Researcher: The target is a DUF4160 domain-containing protein from Burkholderiaceae.

Target sequence: MKVGQYKGRRIAVLTRDEHCPPHVHLDGGDWSARFEFSFWHNGVSLLDVIPDTARVPSQVKSDVIAIVKGRLPAARESWMEAIKDTCLENQAWDEAKQYVVKPNLAGRTLVSIQAGTYHPAEQMTVLHLADRTQVGIKL

Starting minibinder sequence: SDREEARYYRRQMKDTQREINEIKHFIKKFNIDPGPQLQKLQQFIQQLKQEFQEYQRRYQEALRRQ

Predicted complex (target, then binder):
Amino acid sequence: MKVGQYKGRRIAVLTRDEHCPPHVHLDGGDWSARFEFSFWHNGVSLLDVIPDTARVPSQVKSDVIAIVKGRLPAARESWMEAIKDTCLENQAWDEAKQYVVKPNLAGRTLVSIQAGTYHPAEQMTVLHLADRTQVGIKL
Amino acid sequence: SDREEARYYRRQMKDTQREINEIKHFIKKFNIDPGPQLQKLQQFIQQLKQEFQEYQRRYQEALRRQ
């Protein structure tokens, strides 16, 4: 499902054998790159490149990150249509930081995330926590 | 004891620095744009730096009493 393009190259959520974290693909010709996005923050990161000996040129990386940030609603809707998973259920919520973390951090008051539900009309994600509370995150 | 107190504060300093480093890493990794989210993360880093300095002060005091 197309999210955007960069100099004629498709940026898309693929529909088969995709796993968490949420990501889009960029076809670089002789390489392929995945860019990670999120349902709780608006940042974008280069996740990996195949083959692992290839490198995404710095300008391409910067430009594609900017494109994906500007099209996060489209990327999120495409991901939910294809994969139906916000990818938040294996993580924890840190109330003090207002921040999603890996659940293995010792010495913190963390609450496991049982589910995250994406509400595209409100541009919001609702976290459903193990203590039965809910946290709304405006995207 | 003063030794146990010093160990506690040393541990708190290490944990606080780890938290600071994790937040900084997150900001860089995800290219977090200027705005409300970045401002909140930067404010929390400043809170953690103040906590680190207080733990460091208490650590030094416990060592002096030892």
């Amino acid at each position: 499902m197309k999210v955007g393009q960069y100099k004629g190259r498709r940026i898309a959520v693929l529909t088969r054998d995709e796993h968490c974290p949420p990501h889009v693909h960029l076809d670089g010709g002789d390489w392929s790159a995945r860019f990670e996005f999120s349902f709780w923050h608006n940042g974008v990161s280069l996740l990996d490149v195949i083959p692992d000996t290839a490198r995404v040129p710095s300008q391409v990386k910067s430009d594609v990150i900017a494109i994906v940030k500007g099209r996060l609603p489209a990327a999120r809707e495409s991901w939910m249509e294809a994969i139906k998973d916000t990818c938040l259920e294996n993580q924890a919520w840190d109330e003090a930081k207002q921040y999603v973390v890996k659940p293995n951090l010792a010495g913190r008051t963390l609450v496991s995330i049982q589910a995250g539900t994406y509400h595209p009309a409100e541009q919001m994600t609702v976290l459903h926590l193990a203590d039965r509370t809910q946290v709304g995150i405006k995207l | 004891s003063d030794r146990e107190e010093a160990r506690y504060y040393r541990r708190q300093m290490k944990d606080t620095q780890r938290e600071i480093n994790e937040i900084k890493h997150f900001i860089k990794k995800f290219n977090i744009d200027p705005g409300p989210q970045l401002q909140k993360l930067q404010q929390f880093i400043q809170q953690l730096k103040q906590e680190f300095q207080e733990y460091q002060r208490r650590y030094q005091e416990a060592l002096r009493r030892q």

Modeller: Every structure and every effect on binding discussed here comes from computational prediction, not measurement.

Researcher: The first mutant is K40Q, in the binder's second helix, where the lysine lies against target Q98. What happens?

Modeller: Predicted affinity is essentially unchanged, so the starting design remains the parent sequence. Glutamine also rests against Q98, which suggests that this contact does not need a positive charge.

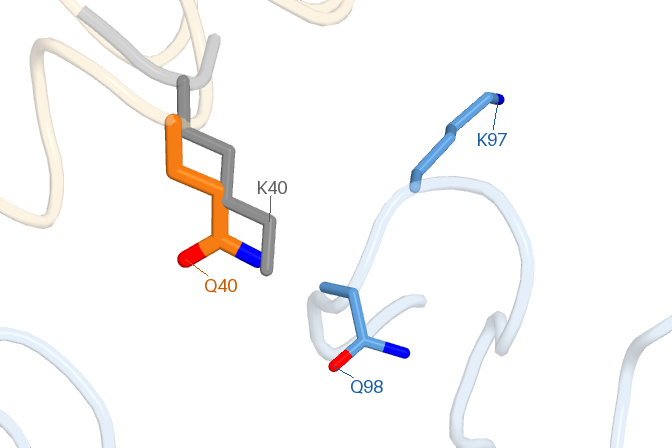
K40Q is shown with target K97 and Q98, with the old side chain in gray, the new one in orange and target residues in blue. Throughout, dashed lines are the polar contacts of just the one model drawn; the description keeps to bonds found in a majority of the models.

Researcher: In the first helix, binder F26 touches target W40 and H41. What about F26Y?

Modeller: The calculation disfavors it, and F26 stays. Tyrosine keeps both contacts and even adds a hydrogen bond to H41. The extra bulk, or the cost of drawing a hydroxyl out of water, may outweigh that bond.

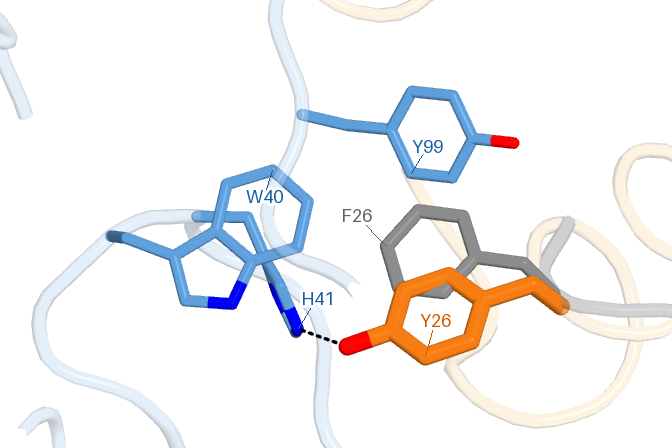
F26Y is shown with target W40, H41 and Y99.

Researcher: Suppose Q37E and F44V go in together. Both are in the second helix, with Q37 against target H41 and F44 against target A96 and K97.

Modeller: Predicted affinity rises, and this double mutant becomes the parent sequence. E37 stays on H41 and gains a hydrogen bond to the target's N42 backbone, while the new valine keeps only K97. Binder K40 now bonds to the Q98 backbone and binder L48 reaches K97, though binder L41 leaves target Y99. The helix may be settling differently against the target, but neither substitution can be credited alone.

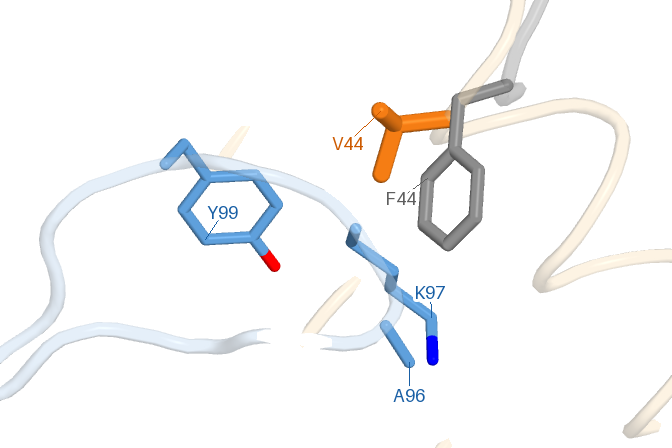
F44V is shown with target A96, K97 and Y99.

Researcher: With binder K40 now both touching target Q98 and bonding to its backbone, how does K40Q fare?

Modeller: Again the calculation is indifferent, and the lysine is retained. Glutamine loses the hydrogen bond and only grazes target K97 and Q98, so that bond seems to contribute little.

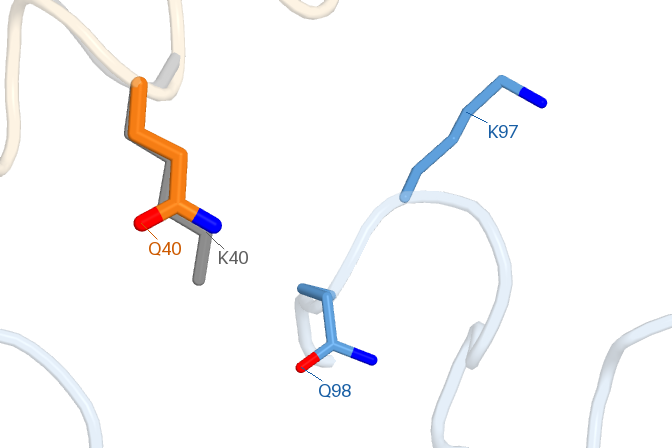
K40Q is shown beside target K97 and Q98.

Researcher: Farther along the second helix, binder Y55 has no persistent contact with the target. What does Y55W do?

Modeller: It leaves predicted affinity about level and is not carried forward. Tryptophan finds no lasting contact either, so the larger ring presumably has nothing to offer the interface from there.

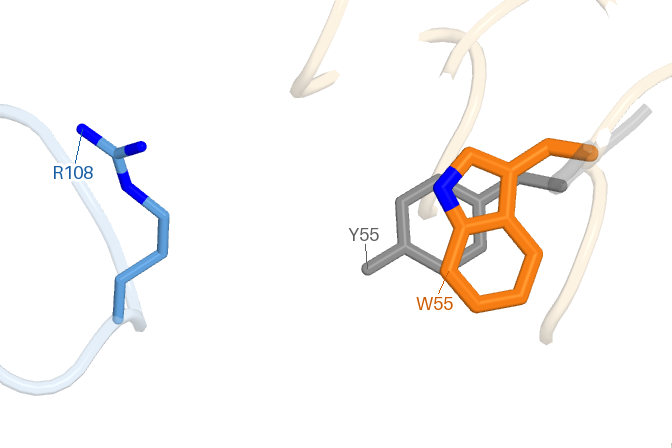
Y55W is shown with target R108.

Researcher: Binder V44 leans on target K97. What if it becomes polar, with V44S?

Modeller: The mutant is neither favored nor disfavored by the calculation, so valine stays. Serine still touches K97 and hydrogen-bonds to its backbone. Binder E19 gains contact with target R108 but loses a hydrogen bond to Y99, and binder K40 loses its bond to Q98. These gains and losses may roughly cancel.

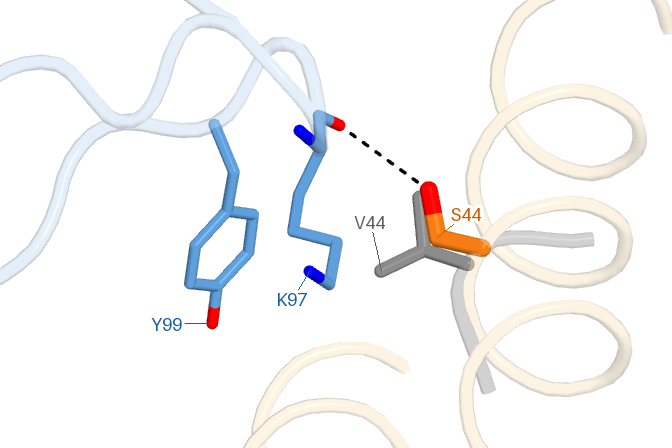
V44S is shown with target K97 and Y99.

Researcher: Binder F30, at the end of the first helix, nestles against target E36, H41, G43, V44 and S45, and forms a backbone-to-backbone hydrogen bond with that V44. How about F30W?

Modeller: Predicted affinity holds steady, and the parent sequence keeps F30. Tryptophan preserves all five contacts and the backbone bond, although binder K40 comes away from target Q98. The site apparently has room for another broad aromatic ring.

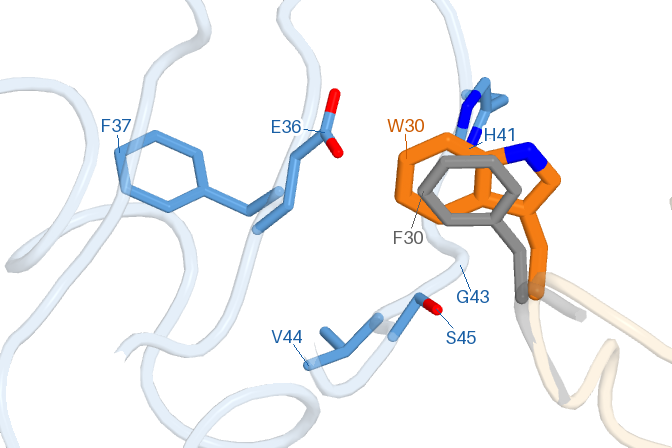
F30W is shown with target E36, F37, H41, G43, V44 and S45.

Researcher: And F30H, which sets a smaller, more polar ring against the same target patch?

Modeller: Here predicted affinity falls, so the substitution is dropped. Histidine keeps the backbone bond to target V44, but rests against only H41 and G43. Neighboring binder K29 also loses its backbone hydrogen bond to target S45. Histidine probably covers too little of the patch to hold this end of the helix as well.

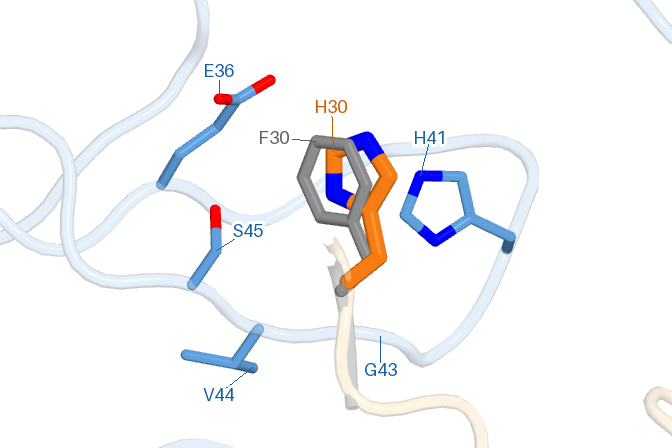
F30H is shown with target E36, H41, G43, V44 and S45.

Researcher: One of the target residues beside binder F30 is the acidic E36. What comes of F30K?

Modeller: It is disfavored by the calculation and set aside. Lysine does form a salt bridge with E36, and it keeps the H41 contact and the backbone bond. However, it no longer lies against target G43, V44 or S45, and the K29 bond to S45 is lost again. A charge pair seems a poor exchange for the ring's broad contact.

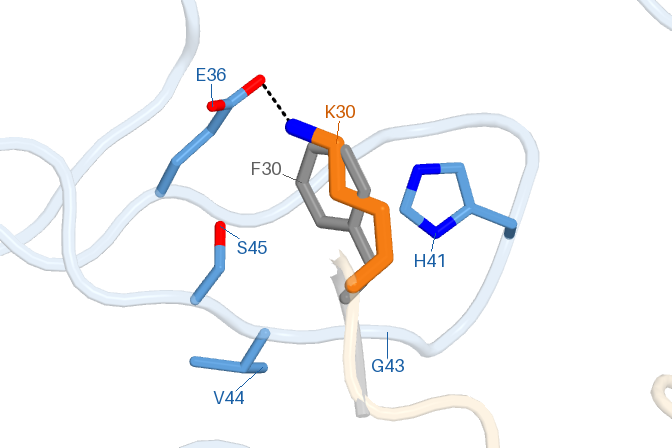
F30K is shown with target E36, H41, G43, V44 and S45.

Researcher: Back in the second helix, binder L48 sits against target K97. What is the call on L48Y?

Modeller: There is no appreciable shift in predicted affinity, and leucine remains. Tyrosine touches the same lysine and finds no further partner, while binder E19 loses its hydrogen bond to target Y99. Either side chain seems an adequate neighbor for K97.

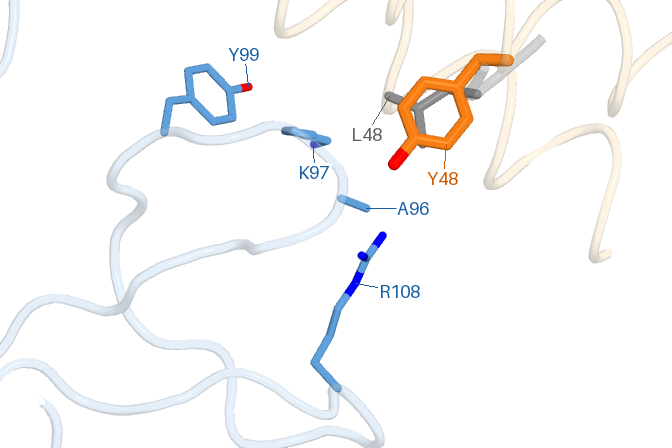
L48Y is shown with target A96, K97, Y99 and R108.

Researcher: Binder E37 touches target H41 and bonds to the N42 backbone. Does shortening it with E37D matter?

Modeller: The calculation rates the two about equally, so the parent sequence keeps glutamate. Aspartate gives up the H41 contact but still makes a hydrogen bond to N42. An acid of either length appears able to engage this target loop.

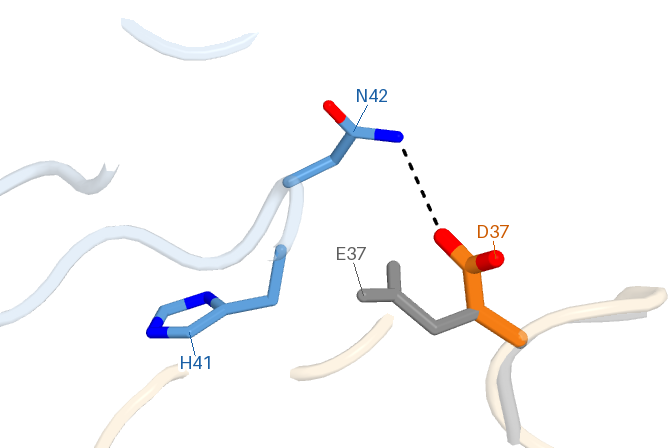
E37D is shown with target H41 and N42.

Researcher: Returning to binder F26, which lies against target W40 and H41, what does F26L do?

Modeller: The calculation favors it, and L26 joins the parent sequence. Leucine keeps both contacts. Binder E19 also comes to rest against target Y99, and binder K40 shifts its hydrogen bond from the Q98 backbone to that of K97. Since tyrosine goes the other way, a more compact nonpolar side chain may let the helix seat more comfortably here.

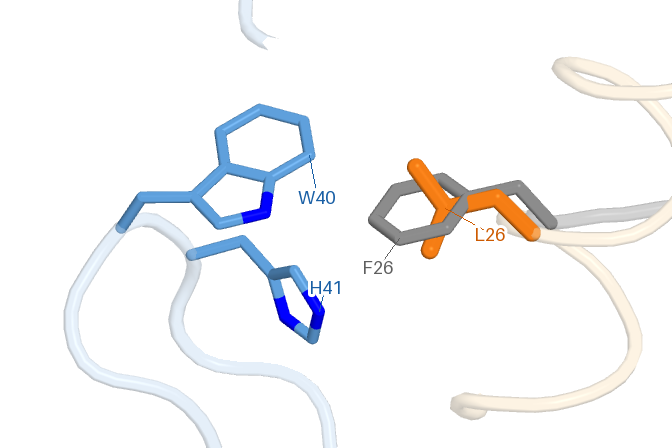
F26L is shown with target W40 and H41.

Researcher: Next is E19D with D33N. In the first helix, binder E19 hydrogen-bonds to target Y99, touches Y99 and L105, and forms a salt bridge with R108, though it is close to the like-charged D94. Binder D33, in the loop between the helices, lies against target K69 in a salt bridge.

Modeller: Predicted affinity falls, and neither substitution is kept. D19 holds on to R108 but loses Y99 and L105. N33 still touches K69, with a hydrogen bond in place of the salt bridge, and binder K40 lets go of target K97 and Q98. Shorter reach at 19 or lost charge at 33 could be responsible, but this mutant cannot separate them.

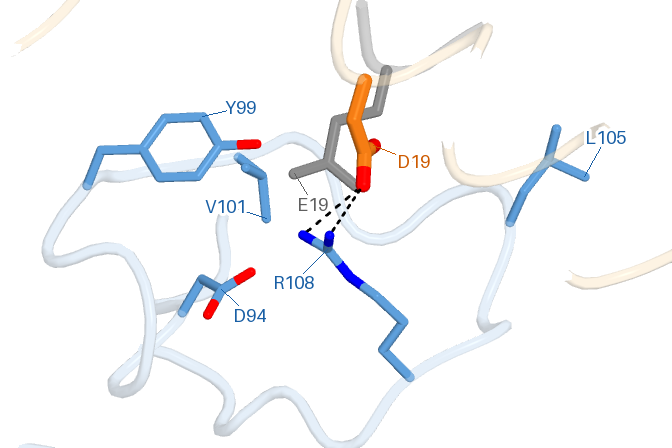
E19D is shown with target D94, Y99, V101, L105 and R108.

Researcher: What about E19P with L26A? That replaces the binder glutamate spanning target Y99, L105 and R108, along with the leucine against target W40 and H41.

Modeller: Predicted affinity drops sharply, and the parent sequence stands. Proline touches only L105, alanine makes no sustained target contact, and binder K40 loses its bond to the K97 backbone. Proline also lacks the backbone NH that a helix uses for hydrogen bonding, so it may distort the first helix. Alanine is probably too short to reach its partners, though each substitution's share of the loss is unknown.

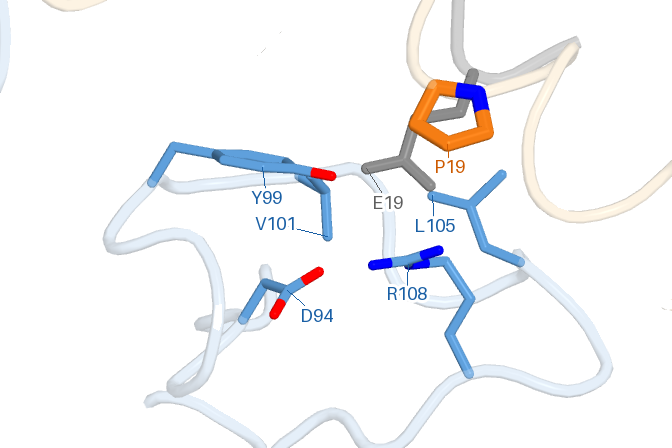
E19P is shown with target D94, Y99, V101, L105 and R108.

Researcher: Consider F30L, which puts leucine where the binder's ring meets target E36, H41 and G43 through S45.

Modeller: It is strongly disfavored by the calculation, so F30 stays. The prediction no longer settles on a reliable placement for the binder, leaving no new contacts to interpret. Taken with the other substitutions here, this suggests that the site needs a large, flat ring and that hydrophobicity alone is insufficient. The contacts do not explain why leucine fares worse than histidine or lysine.

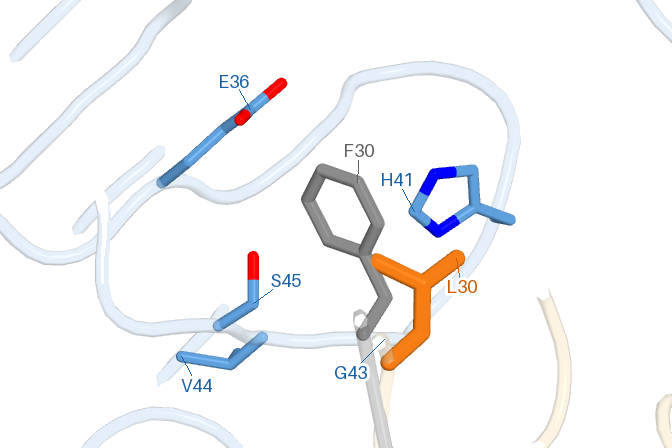
F30L is shown with target E36, H41, G43, V44 and S45.

Researcher: Earlier in the first helix, binder D15 only brushes target L105 and A106. How does D15F come out?

Modeller: Predicted affinity rises, and F15 enters the parent sequence. The ring lies against target A106 and G107. Binder Q12 now touches G107 and hydrogen-bonds to its backbone, while binder E22 gains contact with target K102. Alanine and glycine leave the loop's backbone accessible, which plausibly suits a flat nonpolar ring better than a short, water-loving carboxylate.

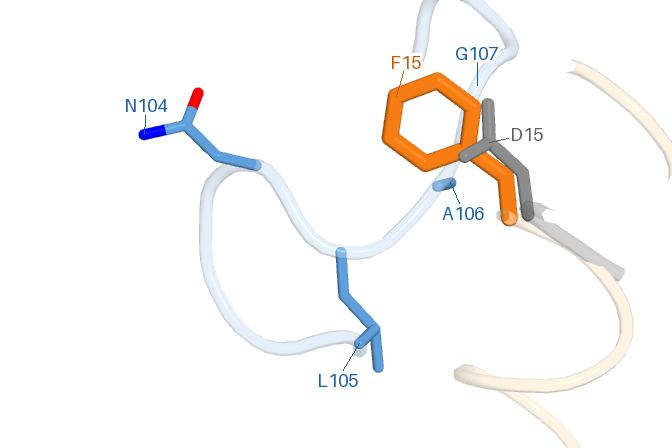
D15F is shown with target N104, L105, A106 and G107.

Researcher: In the binder's loop, N31 hydrogen-bonds to the target's V44 backbone, touches I65, and bonds to K69 through its own backbone. What happens with N31D?

Modeller: Predicted affinity barely moves, so asparagine is retained. Aspartate keeps the backbone bond to K69 and lies against that lysine in a new salt bridge, but it loses target V44 and I65. Lacking asparagine's side-chain hydrogen-bond donor, it seems to trade one useful interaction for another.

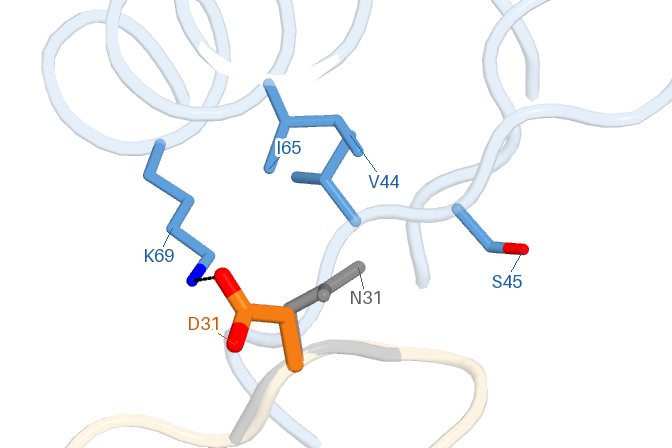
N31D is shown with target V44, S45, I65 and K69.

Researcher: Which design comes out best overall?

Modeller: The one carrying D15F, F26L, Q37E and F44V. Its predicted affinity is far above that of the starting design, and its interface is modelled with confidence.

Final sequence: SDREEARYYRRQMKFTQREINEIKHLIKKFNIDPGPELQKLQQVIQQLKQEFQEYQRRYQEALRRQ

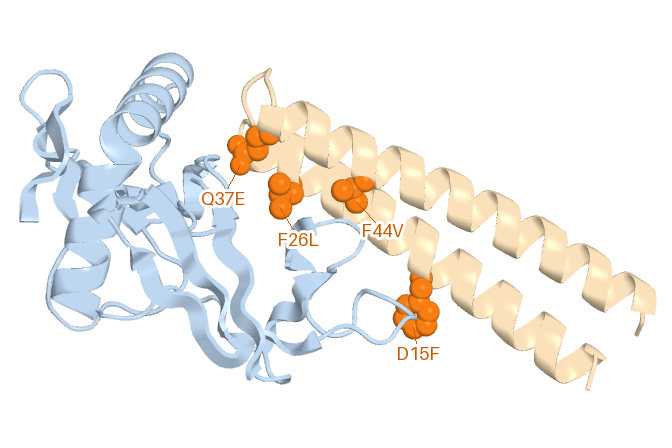
The final complex is shown with the target in pale blue, the binder in pale orange and the side chains that differ from the start as orange spheres.

Researcher: So what does this target want from a binder?

Modeller: The predictions favor a large aromatic side chain at binder position 30, phenylalanine or tryptophan, covering target E36, H41 and G43 through S45. They prefer leucine to phenylalanine or tyrosine at 26, beside target W40, and phenylalanine to aspartate at 15, against target A106 and G107.

Around these nonpolar contacts, the best design uses binder E19 to reach target Y99, L105 and R108, binder E22 to pair with K102, and binder D33 to pair with K69. E19 and D33 look worth keeping, although the evidence comes only from double mutants.

The second helix is more forgiving. The calculation accepts either acid at binder position 37, near target N42, and valine or serine at 44, where binder Q47, L48 and E51 also gather around target K97. The alternatives tried at binder positions 31, 40, 48 and 55 make little predicted difference.

The predictions argue against leucine, histidine or lysine at 30, tyrosine at 26, and the pairs E19D with D33N and E19P with L26A. At 26 and 30 especially, they appear to reward a well-fitting shape more than an added hydrogen bond or salt bridge.